The target is a transglycosylase SLT domain-containing protein from Tsukamurella.

Target sequence: MAKWAAIHSGPYLTPATALESYSWAALVMGKNAPRCQLGWATLAAIGRLTSDHGTARGHRLGDDAVVRPALRQPQKPAAKDTDGGFYDGDASADLLMGPLLFAPTVWEQWAITASSQTSTPPNPDSLDDAALTLARLLCGAGADMSTPEGWQKAVASYRPDPKFVEAVNAQAKSFTD

Starting minibinder sequence: MDIQRVLLEIVFGDSSEDEIFSRFEELLKKVRNPRERQVIFALFRRVFRERGGSDDIDSAIEKFQSLLREIERSR

Structure prediction before any mutation:
């Protein structure tokens, strides 16, 4: 009983609502891109590191998997800002959106709704939609994520920073050990 | 056991709702890893909430959660 209770509490645990989003996204990609071999733990690791599953900076993850208030973040640290908050190598960077921190151009390319029953546009602040969108992006790299090389290629396609890729690897392993 | 392949067949196969519940229950009884049990339960909740808003669905979720606690206690 103590072990079971600890699964649903503490900062290292994936909240139940978030686990549903990541698990569903991985299962859908198992159907739609079976060679990708994406698991829930990679998605959960990214969600933990980007926004603590949508709870960073006072945001909350609702029972409907929607993060409130809407989560927006500059692409670069403020210390490098020469034009009032934009850091993508010039002055025109957009804000990253949602718990999985998608640039608008990346979101536009991959966005998909996780629900088969809705005609509403995909919402970057919905962890359901964001997780499935991320899963599509990772599997779009065309690599077998059950291999170390394929896994690194896929995660780097989301964020190429090798320190981020290493952090995701460590975090994902902690969920499956 | 590769629970991903089993879950794919349960969720996206041709099973009726009653068969899907039974197959989740059977899988939960076979799987020992607590993290995998959490994933099974998470997918169960998602599948049944997506397919309807029936009071019976909430009751099925509580029953499945009780089964999970019982399995953990017996090990």
């Amino acid at each position: 009983m103590a072990k079971w209770a600890a699964i649903h509490s503490g900062p290292y645990l994936t909240p139940a609502t978030a686990l549903e989003s990541y698990s569903w996204a991985a299962l859908v990609m198992g159907k739609n891109a079976p060679r990708c071999q994406l698991g829930w733990a990679t998605l959960a690791a990214i969600g933990r590191l980007t926004s603590d599953h949508g709870t960073a900076r006072g945001h909350r993850l609702g029972d409907d998997a929607v993060v409130r208030p809407a989560l927006r973040q500059p692409q670069k640290p403020a210390a490098k800002d020469t034009d009032g908050g934009f850091y993508d190598g010039d002055a025109s960077a957009d804000l990253l959106m949602g718990p999985l921190l998608f640039a608008p151009t990346v979101w536009e390319q991959w966005a998909i709704t996780a629900s088969s029953q809705t005609s509403t546009p995909p919402n970057p602040d919905s962890l359901d939609d964001a997780a499935l969108t991320l899963a599509r992006l990772l599997c779009g790299a065309g690599a077998d994520m059950s291999t170390p090389e394929g896994w690194q290629k896929a995660v780097a396609s989301y964020r190429p920073d090798p320190k981020f890729v290493e952090a995701v690897n460590a975090q994902a392993k902690s969920f499956t050990d | 056991m590769d629970i991903q392949r089993v879950l794919l067949e349960i969720v996206f196969g041709d099973s009726s709702e009653d068969e899907i519940f039974s197959r989740f229950e059977e899988l939960l009884k076979k799987v020992r890893n607590p993290r995998e049990r959490q994933v099974i339960f998470a997918l169960f909740r998602r599948v049944f909430r997506e397919r309807g808003g029936s009071d019976d669905i909430d009751s099925a979720i509580e029953k499945f959660q009780s089964l999970l606690r019982e399995i953990e206690r017996s090990r």

All structures and binding outcomes here are computed predictions, and none has been tested by experiment.

Q: Is the binder variant p.Gln38Glu/p.Val39Leu an improvement over the starting design?

A: No, it is a predicted step backward, and the start remains the incumbent. In binder helix 3, Gln38 rests against target Trp4, whereas Glu38 only grazes the target. Leu39 keeps valine's contact with target Trp40 and adds Ser23. Binder Phe41 picks up target Trp4, but binder Leu8 loses target Leu27 and Lys31. Neither mutation can be blamed alone.

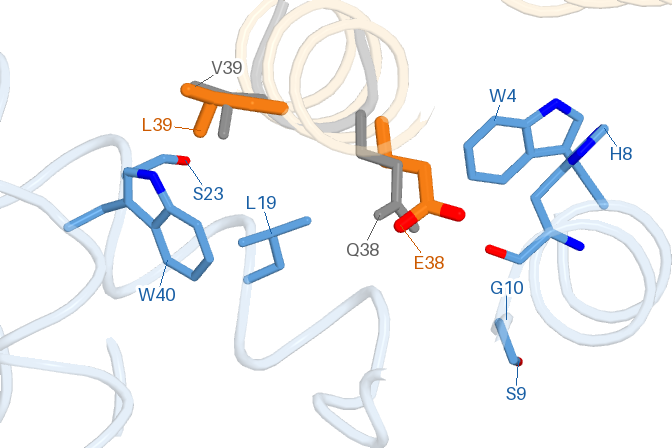
Binder p.Gln38Glu/p.Val39Leu, with old side chains gray, new ones orange, and target residues including Trp4, Ser23 and Trp40 blue. These views use one predicted model apiece and draw its polar contacts as dashes; the description keeps to bonds found in a majority of the models.

Q: Statement: p.Gln4Phe/p.Ala42Leu would impair recognition of the target. True?

A: Not true; predicted recognition stays about steady, and the incumbent stands. In binder helix 1, Phe4 trades glutamine's hydrogen bond to the target's Ala26 backbone for packing against Ala26, Leu27 and Gly30. In helix 3, Leu42 adds target Ala16 to alanine's contacts with Leu19 and Glu20. The binder's pose also shifts.

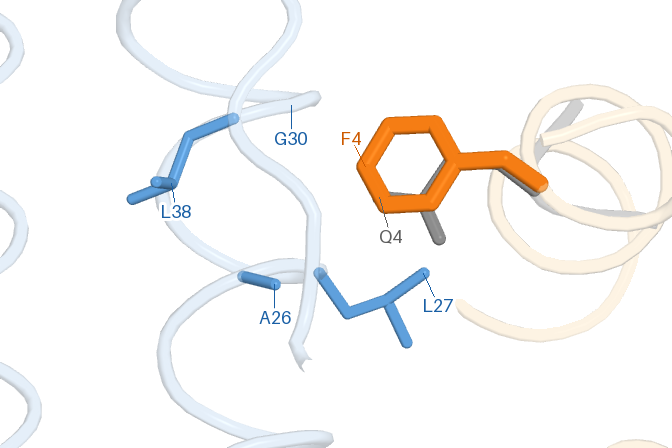
Binder p.Gln4Phe beside target Ala26, Leu27 and Gly30.

Q: Is p.Ala42Leu alone likely to strengthen binding?

A: Yes, stronger binding is predicted, and this variant becomes the incumbent. Leu42 again reaches target Ala16 as well as Leu19 and Glu20, probably filling space that alanine's methyl group leaves empty. Binder Gln38 gains target Leu19 and binder Arg46 forms a salt bridge with target Glu20, though some packing elsewhere is lost. The comparison suggests that Phe4 cancels this benefit in the previous variant.

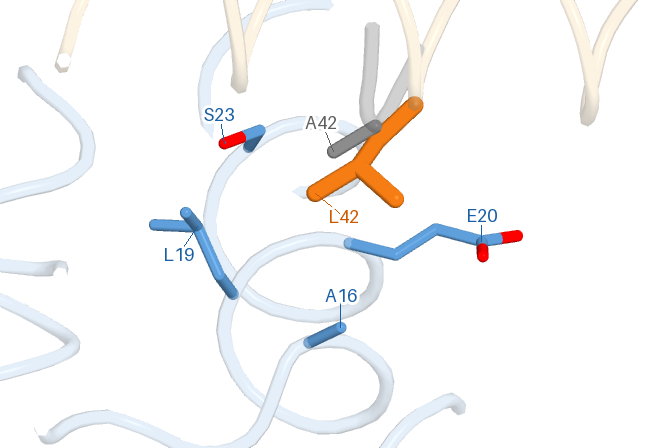
Binder p.Ala42Leu beside target Ala16, Leu19 and Glu20.

Q: Is p.Arg5Lys/p.Leu43Ala something I'd regret ordering, binding-wise?

A: Probably; predicted binding gets far worse. Leu43, in binder helix 3, lies against target Ser23 and Trp24, while Ala43 merely brushes Leu27. In helix 1, Arg5 has no lasting contact and Lys5 only skims target Gln37. The lost nonpolar bulk at position 43 is the likelier cause, although it is not tested separately.

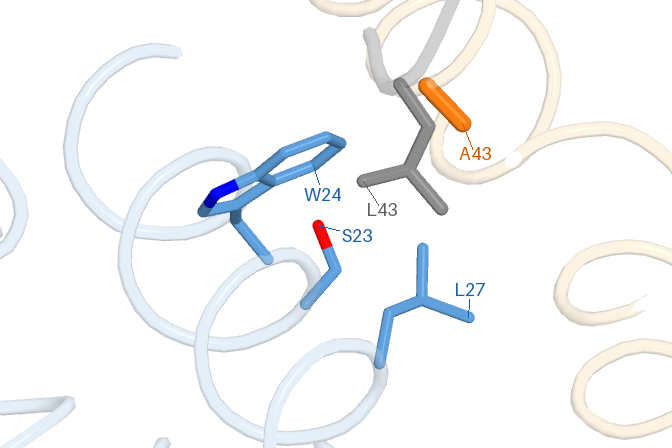
Binder p.Leu43Ala beside target Ser23, Trp24 and Leu27.

Q: How would you characterise the binding outcome of p.Gln4Ile/p.Phe12Leu?

A: Greatly impaired binding is predicted. Ile4 touches target Ala26, Leu27 and Trp40, but its side chain cannot make glutamine's hydrogen bonds to the Ala26 and Leu38 backbone. Further along binder helix 1, Phe12 spans target Leu27, Val28 and Lys31, whereas Leu12 reaches only Lys31. Binder Val11 also loses target Trp24 and Leu27, so the pair seems to loosen this helix's hold.

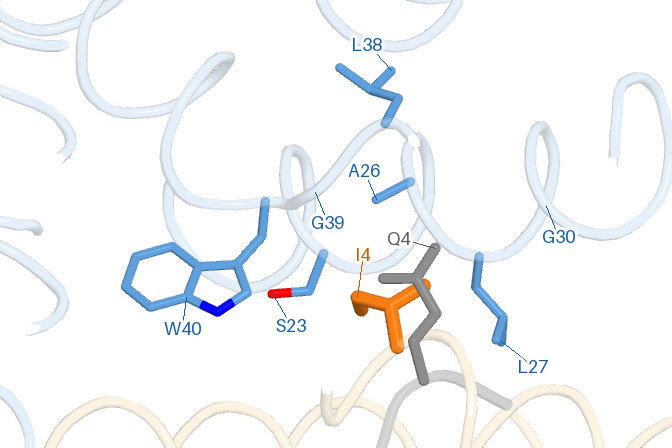
Binder p.Gln4Ile beside target Ala26, Leu27, Leu38 and Trp40.

Q: Does p.Leu43Glu/p.Val47Leu weaken binding?

A: Yes, it is predicted to do so severely, and the variant cannot be placed reliably on the target. In the incumbent's helix 3, Leu43 covers target Ser23 and Trp24, while Val47 hardly reaches Trp24. Burying a carboxylate at position 43 would plausibly be costly, but there are no trustworthy new contacts to confirm this.

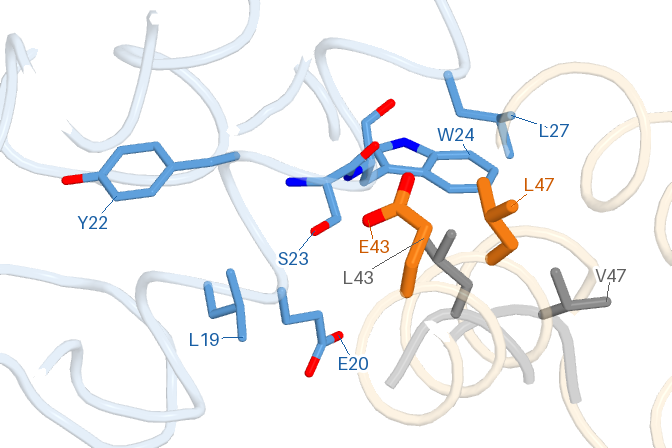
Binder p.Leu43Glu/p.Val47Leu laid onto the earlier design's pose, near target Ser23, Trp24 and Leu27.

Q: Is the p.Leu7Ile/p.Val39Asp variant an improvement over the incumbent?

A: No, it is a large predicted step backward, again without a dependable pose. Binder Leu7, in helix 1, only grazes target Leu27, but binder Val39 sits against target Leu19 and Trp40. Aspartate is the stronger suspect, since those nonpolar neighbours offer little to replace the water around its charge.

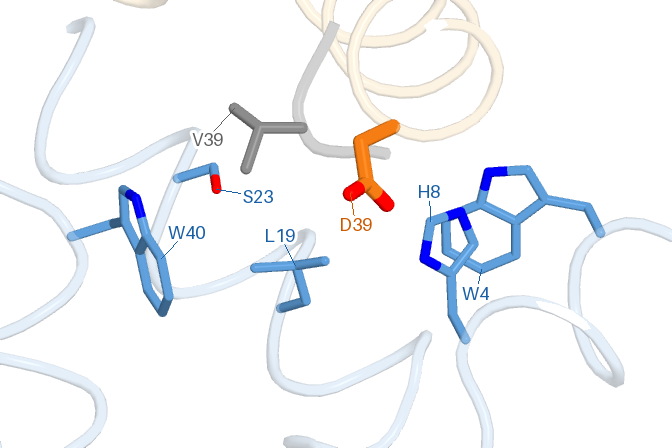
Binder p.Val39Asp beside target Leu19, Ser23 and Trp40.

Q: Statement: p.Leu7Glu/p.Arg45His would impair recognition of the target. True?

A: True; recognition is predicted to be badly impaired, and no convincing pose emerges. Arg45, in binder helix 3, forms a salt bridge with target Glu20 that the shorter, mostly neutral histidine is unlikely to preserve. Binder Glu7 would also bring a charge near target Leu27. Either mutation could be responsible.

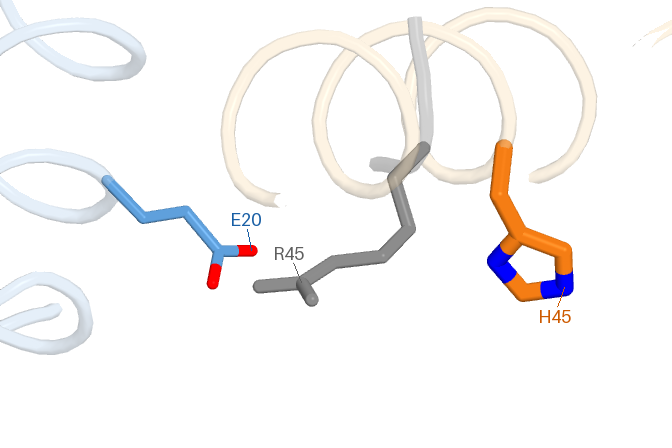
Binder p.Arg45His beside target Glu20.

Q: Is p.Arg35Ile/p.Val39Ile likely to strengthen binding?

A: Yes, predicted binding improves, and both helix 3 mutations join Leu42 in the incumbent. Arg35 only skims target Tyr12 and Phe175, whereas Ile35 settles against Leu19 and Trp40. Ile39 retains valine's contacts with target Leu19 and Trp40 and adds Ser23. Together the isoleucines appear to cover this hydrophobic patch more fully, though their separate contributions are unknown.

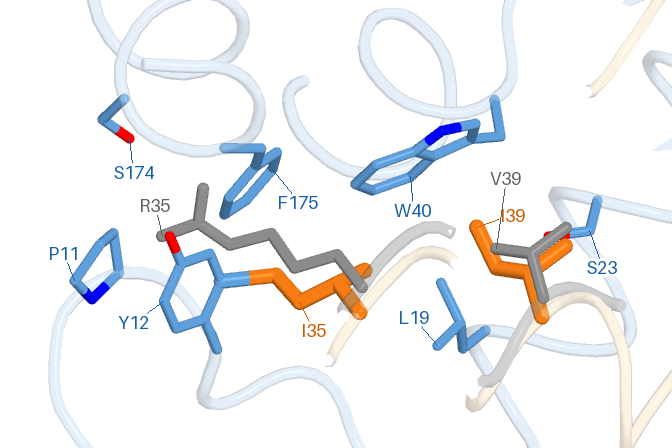
Binder p.Arg35Ile/p.Val39Ile beside target Leu19, Ser23, Trp40 and Phe175.

Q: Would I regret ordering p.Arg46Leu, as far as binding goes?

A: Probably; modelled binding gets worse. Arg46, in binder helix 3, lies along target Glu20 and Trp24 and forms salt bridges with Glu20 and Asp128. Leucine keeps only the Trp24 contact. This acidic part of the target seems to favor a long side chain with a positive tip.

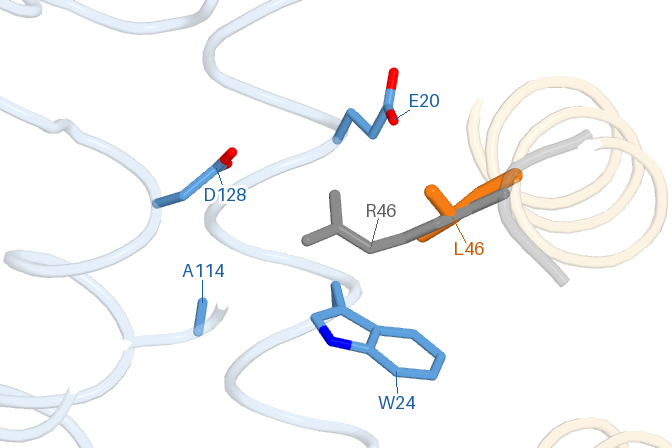
Binder p.Arg46Leu beside target Glu20, Trp24 and Asp128.

Q: What is the binding outcome of p.Leu43Ile/p.Leu68Tyr?

A: Improved binding is predicted, and both mutations are carried forward. Ile43 meets target Ser23 and Trp24 just as leucine does, and position 68, in binder helix 4, has no persistent target contact before or after. Binder Arg49 gains a salt bridge with target Glu20, while binder Leu8 loses target Leu27. These contacts do not clearly explain the gain or show which mutation provides it.

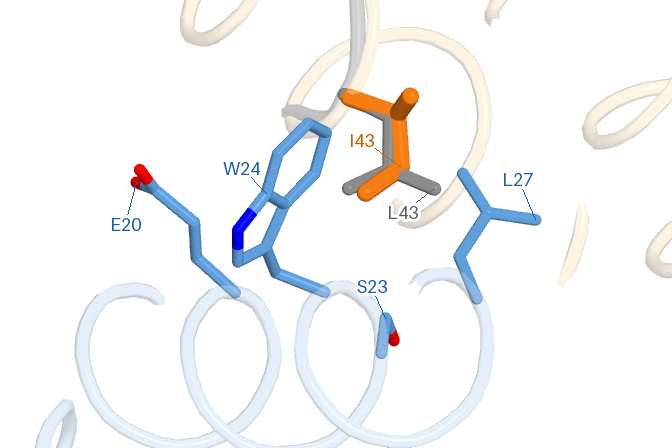
Binder p.Leu43Ile beside target Glu20, Ser23, Trp24 and Leu27.

Q: Does p.Arg45Ala/p.Arg46Gln weaken binding?

A: Yes, predicted binding falls sharply. Ala45 gives up the salt bridge to target Glu20. Gln46 still touches target Trp24 but loses the bridges to Glu20 and Asp128. As with p.Arg46Leu, removing positive charge opposite these acidic residues is the likely problem, and a neutral polar group does not appear to compensate.

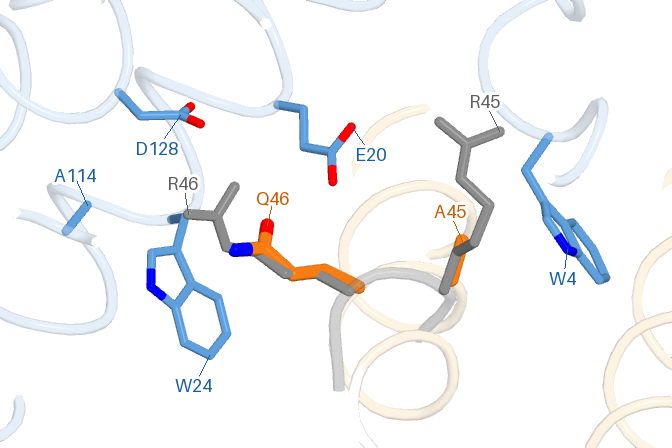
Binder p.Arg45Ala/p.Arg46Gln beside target Glu20, Trp24 and Asp128.

Q: Does p.Ile35Phe/p.Leu42Ala improve on the incumbent for binding the target?

A: No, it is a predicted step backward. Phe35 contacts target Trp40, as Ile35 does in this incumbent. Ala42 keeps target Glu20 but loses Ala16 and Leu19. Undoing the favorable Leu42 mutation probably contributes, while the effect of phenylalanine remains unresolved.

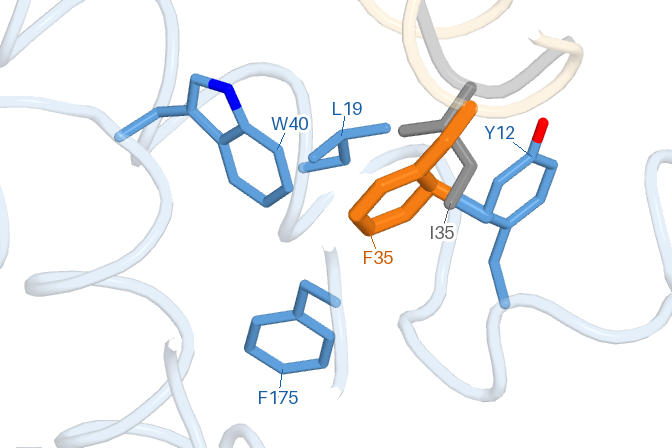
Binder p.Ile35Phe beside target Tyr12, Leu19, Trp40 and Phe175.

Q: Statement: p.Gln38His/p.Ile43Tyr would impair recognition of the target. True?

A: True; computed recognition is far poorer. His38 adds target His8 and Ala16 to glutamine's Leu19 contact. Tyr43 keeps target Ser23 and Trp24, hydrogen bonds to their backbone and reaches Leu27. Yet binder Gln4, Leu7 and Phe12 lose packing with target Ala26, Leu27 and Val28, respectively. The bulkier helix 3 residues may make their new contacts at the expense of helix 1.

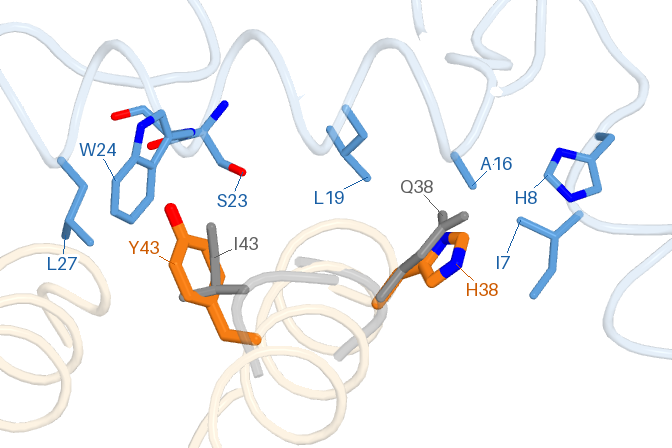
Binder p.Gln38His/p.Ile43Tyr beside target His8, Leu19, Ser23 and Trp24.

Q: Is p.Leu42Tyr likely to strengthen binding?

A: No, it is expected to weaken it. Tyrosine touches the same target residues as leucine: Ala16, Leu19 and Glu20. Binder Ile43 gains target Leu27, but binder Leu7, Val11 and Phe12 lose target Leu27, Trp24 and Val28, respectively. With alanine also less favorable, position 42 seems to suit a medium-sized nonpolar side chain.

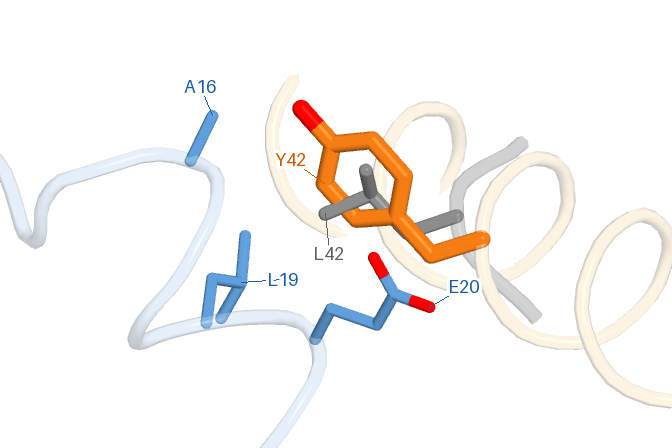
Binder p.Leu42Tyr beside target Ala16, Leu19 and Glu20.

Q: Is p.Leu7Tyr something I'd regret ordering, binding-wise?

A: Probably; predicted binding gets worse. Both side chains lean on target Leu27. Although binder Leu8 gains that contact too, binder Gln4 and Phe12 lose packing with target Ala26 and Val28, and binder Arg49 loses its bridge to target Glu20. The larger ring may disturb how the binder sits.

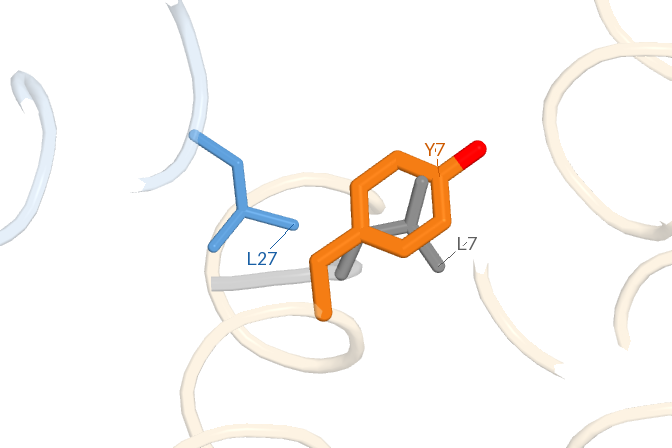
Binder p.Leu7Tyr beside target Leu27.

Q: How would you characterise the binding outcome of p.Leu8Thr?

A: Essentially unchanged binding is predicted, so the incumbent stays. In binder helix 1, Thr8 preserves leucine's contacts with target Gly30 and Lys31, amid gains and losses nearby. This position apparently tolerates a smaller, more polar residue.

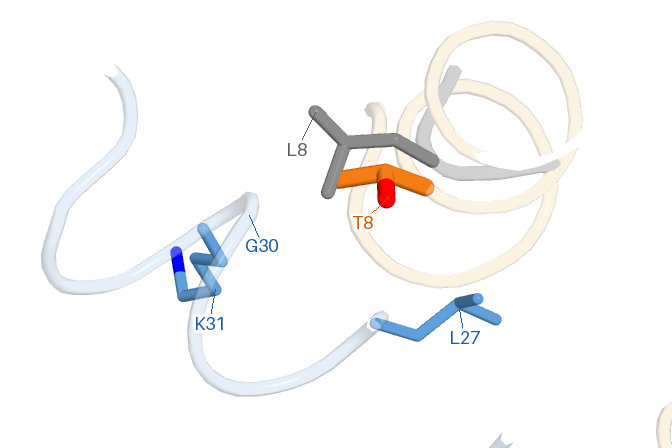
Binder p.Leu8Thr beside target Leu27, Gly30 and Lys31.

The best design overall is p.Arg35Ile/p.Val39Ile/p.Ala42Leu/p.Leu43Ile/p.Leu68Tyr. It is predicted to bind far better than the start, and its interface is modelled with confidence.

Final sequence: MDIQRVLLEIVFGDSSEDEIFSRFEELLKKVRNPIERQIIFLIFRRVFRERGGSDDIDSAIEKFQSLYREIERSR

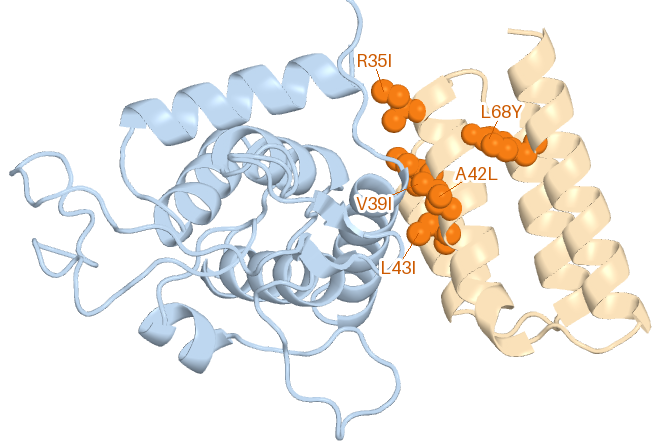
The whole final complex, with the target pale blue, the binder pale orange and side chains that differ from the start as orange spheres.

The predictions favor a binder whose helix 3 presents medium-sized aliphatic side chains. Ile35, Ile39, Leu42 and Ile43 together cover the target surface formed by Ala16, Leu19, Ser23, Trp24 and Trp40, although only the benefit of Leu42 is isolated. Beside them, positive charge is favored: binder Arg45, Arg46 and Arg49 pair with target Glu20, and Arg46 also bridges to target Asp128.

On binder helix 1, the predictions favor keeping Gln4 to hydrogen bond with the target backbone, along with nonpolar Leu7 and Val11 and aromatic Phe12 around target Trp24, Leu27 and Val28. Binder position 8 accepts leucine or threonine. Though much of the evidence comes from paired mutations, the binder changes to avoid are acidic residues at 7, 38, 39 or 43, alanine at 42 or 43, tyrosine at 7, 42 or 43, a smaller residue at 12, and loss of positive charge at 45 or 46.